# Substitutions in a nanobody against an IS110 family transposase

The target was an IS110 family transposase from an unclassified *Candidatus* Cardinium, and the sequence used may be just one domain of it. The site consisted mostly of loops mixing charged and hydrophobic side chains, bordered by a strand and a helical stretch. All structures and outcomes here were predicted by a model, and none was measured.

Target: MKYIGIDIAKSSFVAACPQGEGYTTAIYTNDPDGIALFLAQLDKLFHHCVLEATGNYGALLVKMLLESEVSVSVVNPKQIKHFSRVMQYTTKTDKVDAKLIALYGSKMEPKPCTMPLESIQALNVNSGLSSPIRC

Starting nanobody: QVQLQESGGGLVQAGGSLRLSCAASGNTDGILKYGWYRQAPGKEREFVAAITLRGDTRYADSVKGRFTISRDNAKNTVYLQMNSLKPEDTAVYYCASLDDGYWGQGTQVTVSS

Folding the sequences together gives this model.
């Protein structure tokens, strides 16, 4: 399982993908077109996305990841910050980045979000999945 | 918590068939993907097959065309139909929940020449 860290913002997000002993990063727009480009780079069997719970900015991405059957975890920001101190991750001024979130995923293996199986099986119709997703 | 229990392993002659089952119990809500892995003596555990909730499948090259993964969502059960078995297929076969990393205890498959 490869863990992908996502630093989500209102209009964009940064994804840190494992490559070799490090990470490569890319930026995507936080809208259906940007998320579709991101999804095209994923292996739904072996990639697991991780993001912080930051208001509603991640809601569309989490929905689209689950609809594509990609594993995704939404983690309390305080957990990421505590992890940063424990790991002595000192490359910035208190700001969490996508690489730290990816590292958190690989080390902590956070529980994935879930949604009702019938919602996933109904893809090709407008399913209204935002209410039943549990993270 | 999810519990995975494999069954259906055994001894079979080369060219024969076996069907493995993996029963999932406990909190199975939201499990999207199951897989089969195997481990032969002295080797690392290797991927065999995976299936998504919607029925998309993937196979290792070594088993493609001979093995078929399937699932019954109503029974929370995953199957591995193994045909044209070879001595090289001898291993302990493990069921896994790919979303959260739960593993079964494994079932032995032995293929005699």

Numbering runs sequentially along each chain and follows no antibody scheme. Each design was made from the best one so far, called the reference, and compared with it. Substituted residues always belong to the nanobody, and their contact partners to the target.

## Design 1: I31→Y, L53→S

In CDR1, I31 only grazed target L117. In CDR2, L53 lay against L117, I120 and Q121, and its backbone hydrogen-bonded to E69. The design scored below the starting nanobody, which remained the reference.

Y31 found no steady partner. S53 kept the backbone bond and added another to E69, but left the helix uncovered. Nanobody L32 also lost I120, and R54 its backbone bond to E69. The extra polar contact probably could not repay the lost hydrophobic packing.

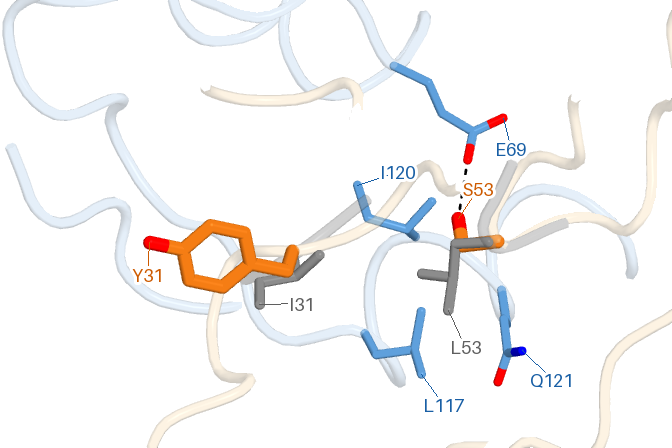
L53→S and I31→Y near target E69, L117, I120 and Q121, with old side chains gray, new ones orange and target residues blue. Only one of the repeated predictions is pictured each time, with dashes for its possible hydrogen bonds; only those that persist from model to model count as bonds in the text.

## Design 2: T52→H, R58→F

Both positions were in CDR2. T52 touched target K44 and hydrogen-bonded to E69, while R58 formed a salt bridge with D43 and rested on L45. The pair was predicted to impair binding severely and was dropped.

The model could not place this nanobody reliably, so there were no new contacts to read. Histidine may have been a poor fit for threonine's small polar niche.

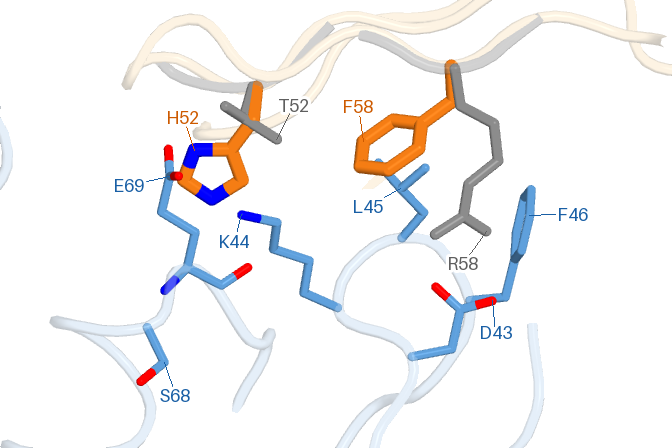
R58→F and T52→H, overlaid on the reference pose, near target D43, K44, L45 and E69.

## Design 3: T52→E, R58→H, D99→S

Alongside T52 and R58, with their links to target E69 and D43, this design replaced CDR3's D99, which hydrogen-bonded to S71. It scored far below the reference.

No dependable pose emerged. Glutamate at 52 would put a negative charge beside target E69, a plausible but unisolated cause.

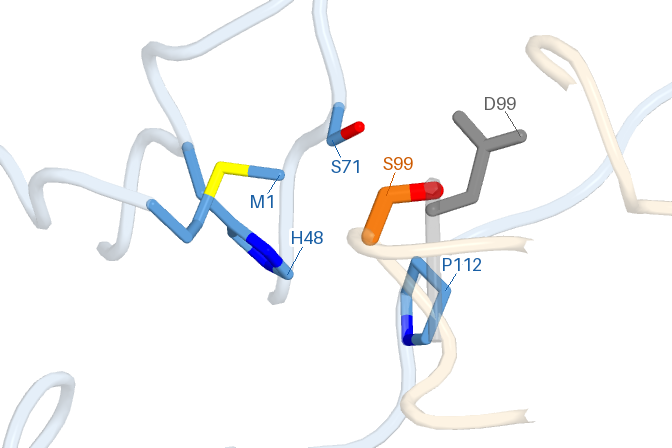
D99→S, overlaid on the reference pose, near target S71 and P112.

## Design 4: K33→V, L53→M

CDR1's K33 hydrogen-bonded to the target backbone at K44 and E69, and to S71, while L53 covered the helix. The combination was predicted to be strongly deleterious.

The binding mode became uncertain. Valine has neither lysine's reach nor its amino group, so it could not have maintained that network.

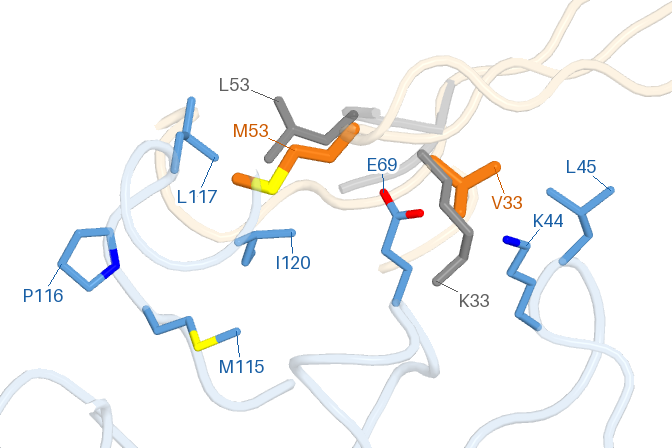
K33→V and L53→M, overlaid on the reference pose, near target K44, E69, L117 and I120.

## Design 5: L53→V, R54→D, D99→N

L53 contacted the target helix and D99 bonded to S71. CDR2's R54 formed a salt bridge with E69 and bonded to the E67 backbone, but sat near the like-charged K44. Predicted binding was much impaired.

The complex was not modelled convincingly. Aspartate at 54 may have been repelled by target E67 and E69.

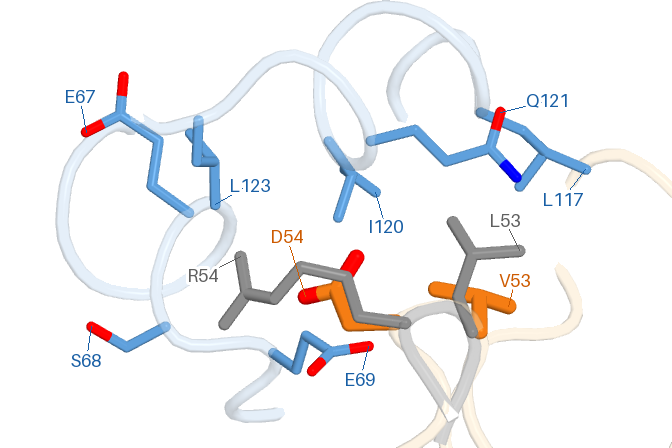
R54→D and L53→V, overlaid on the reference pose, near target E67, E69 and L117.

## Design 6: D29→T, L98→V

D29 in CDR1 brushed target T114, and L98 in CDR3 brushed M1 and L45. This design scored below the reference and was not kept.

The new residues made the same faint contacts. Elsewhere, nanobody L53 lost Q121 and R54 lost its salt bridge with E69, so the cost may have been indirect.

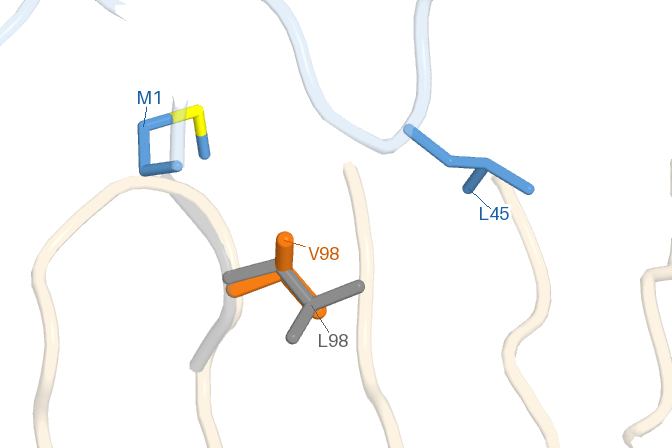
L98→V near target M1 and L45.

## Design 7: L32→R, R54→A, D56→S

CDR1's L32 lay against target E69 and I120. In CDR2, R54 paired with E69 and D56 with K44, but each also sat near a like charge. The trio was predicted to improve binding and became the reference.

R32 contacted T114, A54 kept the backbone bond to E69, and S56 hydrogen-bonded to K44. Both salt bridges disappeared, nanobody T52 lost K44, and L53 lost I120 and Q121. Relieving the repulsions may have outweighed these losses, though no substitution could be credited alone.

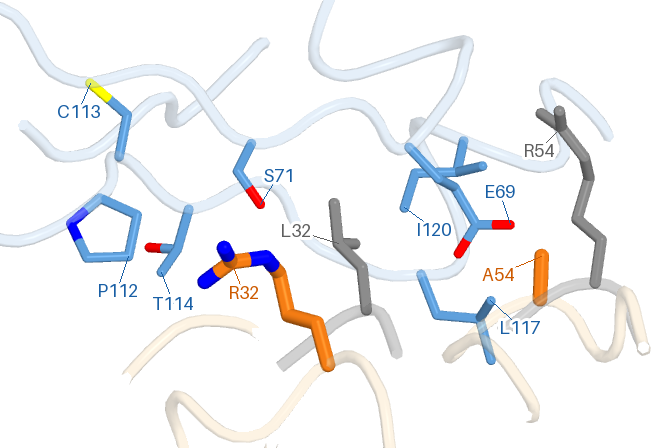
R54→A and L32→R near target E69, T114, L117 and I120.

## Design 8: D99→E, D100→N

In CDR3, D99 hydrogen-bonded to target S71, while D100 by now had no steady partner. The design scored above the reference, and both substitutions were carried forward.

E99 kept the hydrogen bond and also nestled against S71 and P112, which N100 only skimmed. Glutamate's extra methylene plausibly improved the fit, although removing the charge at 100 may have contributed.

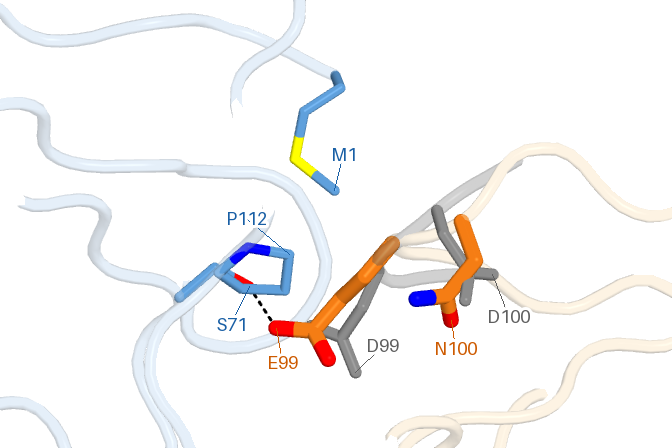
D99→E and D100→N near target M1, S71 and P112.

## Design 9: R32→N, K33→Q, R58→W

R32 touched target T114, K33 bonded to K44, E69 and S71, and R58 paired with D43. Replacing them was predicted to be highly deleterious.

No trustworthy pose resulted. Among several possible causes, neutral glutamine may have been a poor stand-in for lysine's ammonium group among the target's backbone oxygens.

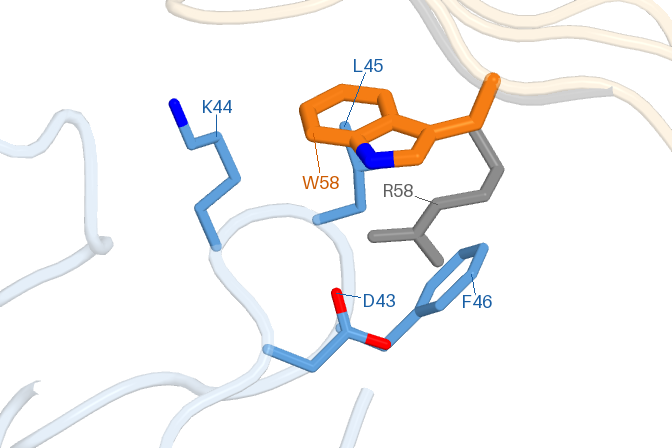
R58→W, overlaid on the reference pose, near target D43, L45 and F46.

## Design 10: K33→R, L53→R

K33 held its hydrogen-bond network, and L53 rested on target L117. The double arginine design scored far below the reference.

Its placement was unreliable. Arginine preserved the charge at 33, but its broad, flat tip may not have fitted, and at 53 it put a charge where a hydrophobic contact had been.

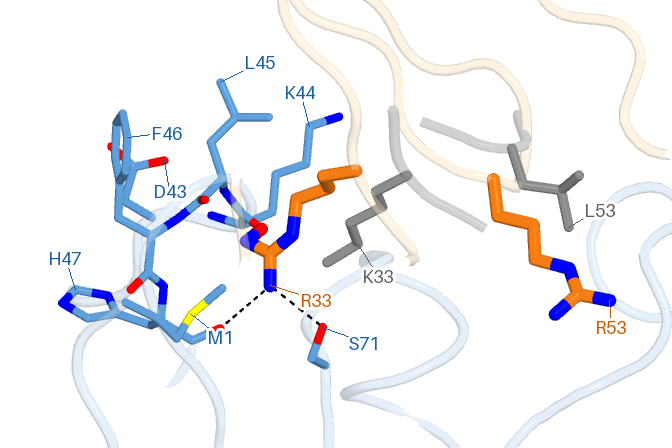
K33→R and L53→R near target K44, L45 and S71.

## Design 11: K33→R, R58→T

Here the change at K33, which bridged target K44, E69 and S71, came with replacement of R58, the partner of D43 and L45. The pair was predicted to impair binding greatly.

Again the pose was unresolved. Sharing K33→R with design 10 made that substitution the likelier culprit, without proving it.

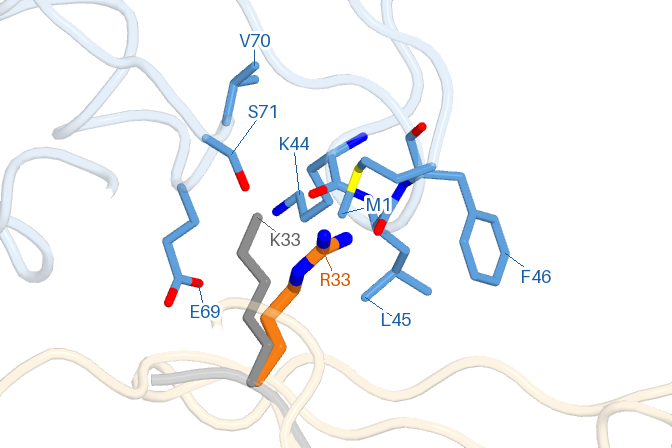
K33→R, overlaid on the reference pose, near target K44, E69 and S71.

## Design 12: T52→I, E99→D

T52 hydrogen-bonded to target E69, and E99 engaged S71 and P112. The result fell far below the reference, with no credible binding mode.

Aspartate at 99 had supported a pose in earlier references, so suspicion fell mainly on isoleucine, which is larger than threonine and lacks its hydroxyl.

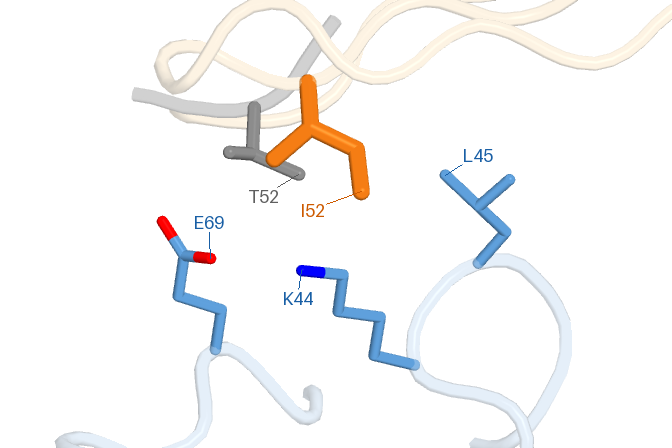
T52→I near target K44, L45 and E69.

## Design 13: R32→V, E99→Y

R32 lay on target T114, and E99 bonded to S71 beside P112. These substitutions were predicted to be very deleterious.

The model settled on no clear arrangement. Position 32 had already accommodated hydrophobic leucine, so exchanging an acid for a bulky ring at 99 seemed the likelier problem.

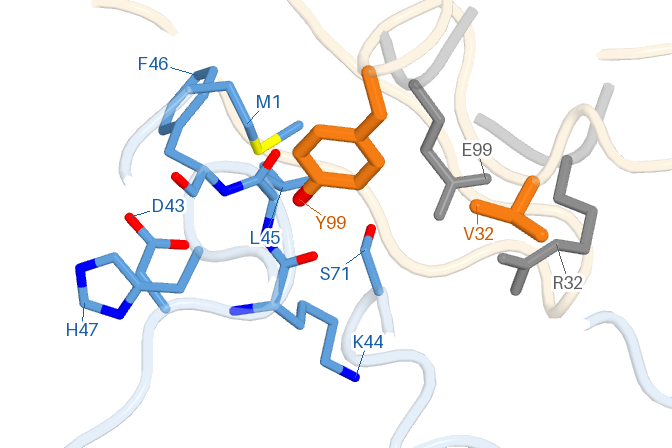
E99→Y and R32→V, overlaid on the reference pose, near target M1, L45 and S71.

## Design 14: S56→Q, L98→Y, E99→M

S56 hydrogen-bonded to target K44, L98 lightly touched M1 and L45, and E99 bonded to S71. The design scored well below the reference by a large margin.

Its pose was too uncertain to interpret. Methionine would be a poor hydrogen-bond partner for S71, and the other two substitutions added bulk.

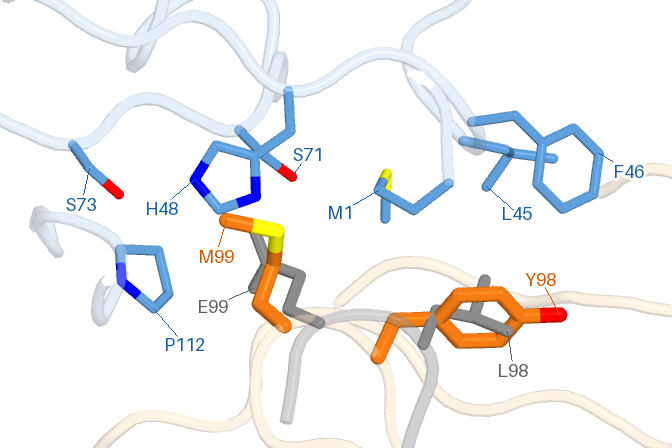
E99→M and L98→Y, overlaid on the reference pose, near target M1, L45, S71 and P112.

## Design 15: A50→I, S56→W

These small CDR2 residues met the same target loop, A50 at L45 and S56 at K44. Enlarging them was predicted to impair binding sharply.

No reliable complex was obtained, possibly because the larger side chains crowded that loop.

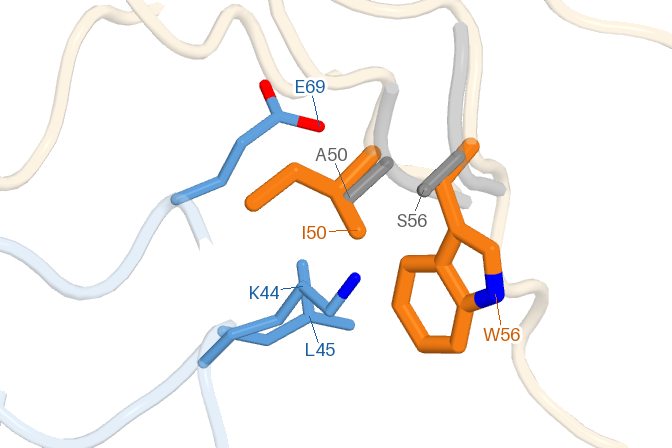
S56→W and A50→I near target K44, L45 and E69.

## Design 16: G30→Y, R58→G

CDR1's G30 grazed target T114, while R58 paired with D43 and leaned on L45. The pair was predicted to be beneficial, and the design became the reference.

Y30 also just grazed T114. G58 gave up the salt bridge and scarcely reached L45, while nanobody T52 regained contact with K44. These contacts did not readily explain the gain, but the bridge to D43 was evidently dispensable here.

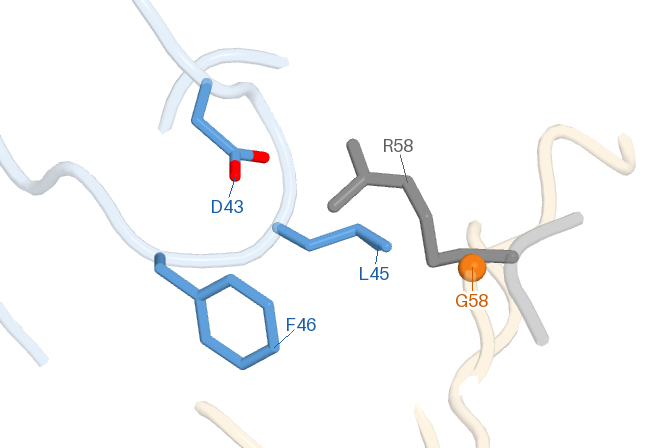
R58→G near target D43, L45 and F46.

## Design 17: K33→R, T52→V, L98→H

K33 and T52 both hydrogen-bonded to target E69, and L98 now sat against L45. This design scored far below the reference, without a dependable pose.

Valine matches threonine's shape but cannot make its side-chain hydrogen bond. With K33→R also present, however, the hydroxyl's contribution could not be separated out.

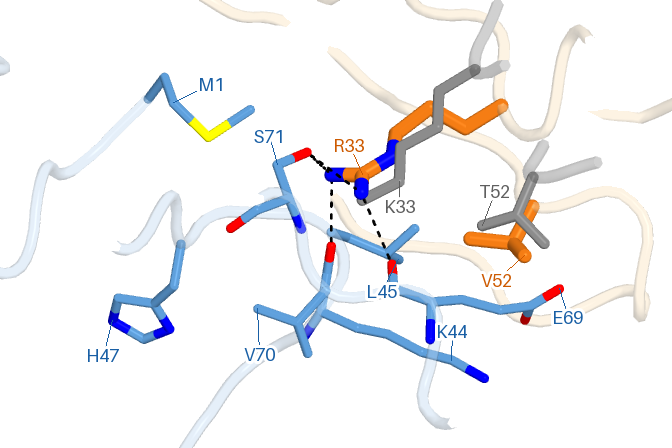
K33→R and T52→V near target K44, L45, E69 and S71.

## Design 18: T52→W, L53→Q

T52 fitted against target K44 and E69, and L53 against L117. The substitutions were predicted to be severely deleterious and were discarded.

The nanobody again had no well-defined position. Tryptophan probably overfilled threonine's niche, and glutamine offered L117 a more polar partner.

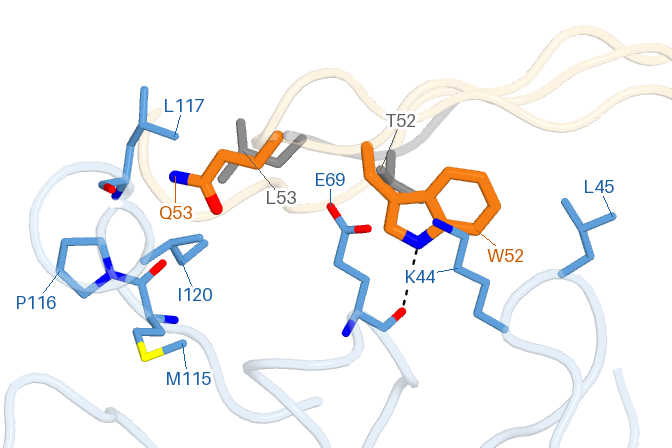
T52→W and L53→Q, overlaid on the reference pose, near target K44, E69 and L117.

## The resulting nanobody

Design 16 was the best overall. It scored far above the start and had a confidently modelled interface, carrying G30→Y, L32→R, R54→A, D56→S, R58→G, D99→E and D100→N.

Final sequence: QVQLQESGGGLVQAGGSLRLSCAASGNTDYIRKYGWYRQAPGKEREFVAAITLAGSTGYADSVKGRFTISRDNAKNTVYLQMNSLKPEDTAVYYCASLENGYWGQGTQVTVSS

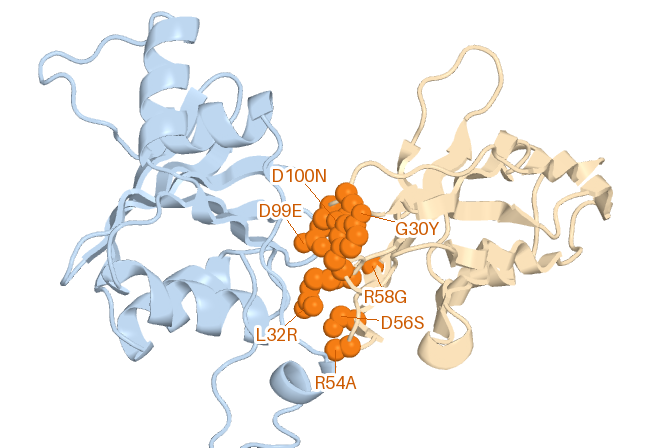
The final complex, with the target pale blue, the nanobody pale orange and side chains that differ from the start as orange spheres.

## What this target wants from a binder

The predictions favored hydrogen bonds focused on target K44, E69 and S71. Nanobody K33 linked these, T52 and the backbone of L53 and A54 bonded to E69, S56 to K44, and E99 to S71. That suggested lysine at 33, threonine at 52, small neutral residues at 54 and 56, and an acid at 99, preferably glutamate.

Around this core, the models favored nonpolar contacts: framework F47 on target F46, A50 and L98 on L45, and L53 on L117. Nanobody R32 lay along target T114 and M115, bonding to the M115 backbone. Salt bridges from 54, 56 and 58 were not needed.

The predictions disfavored designs that replaced K33 (even with arginine), T52 or L53, removed the acid at 99, placed an acid near target E69, or added bulk at 50 and 56. Because every design combined substitutions, these single-position preferences remain inferences.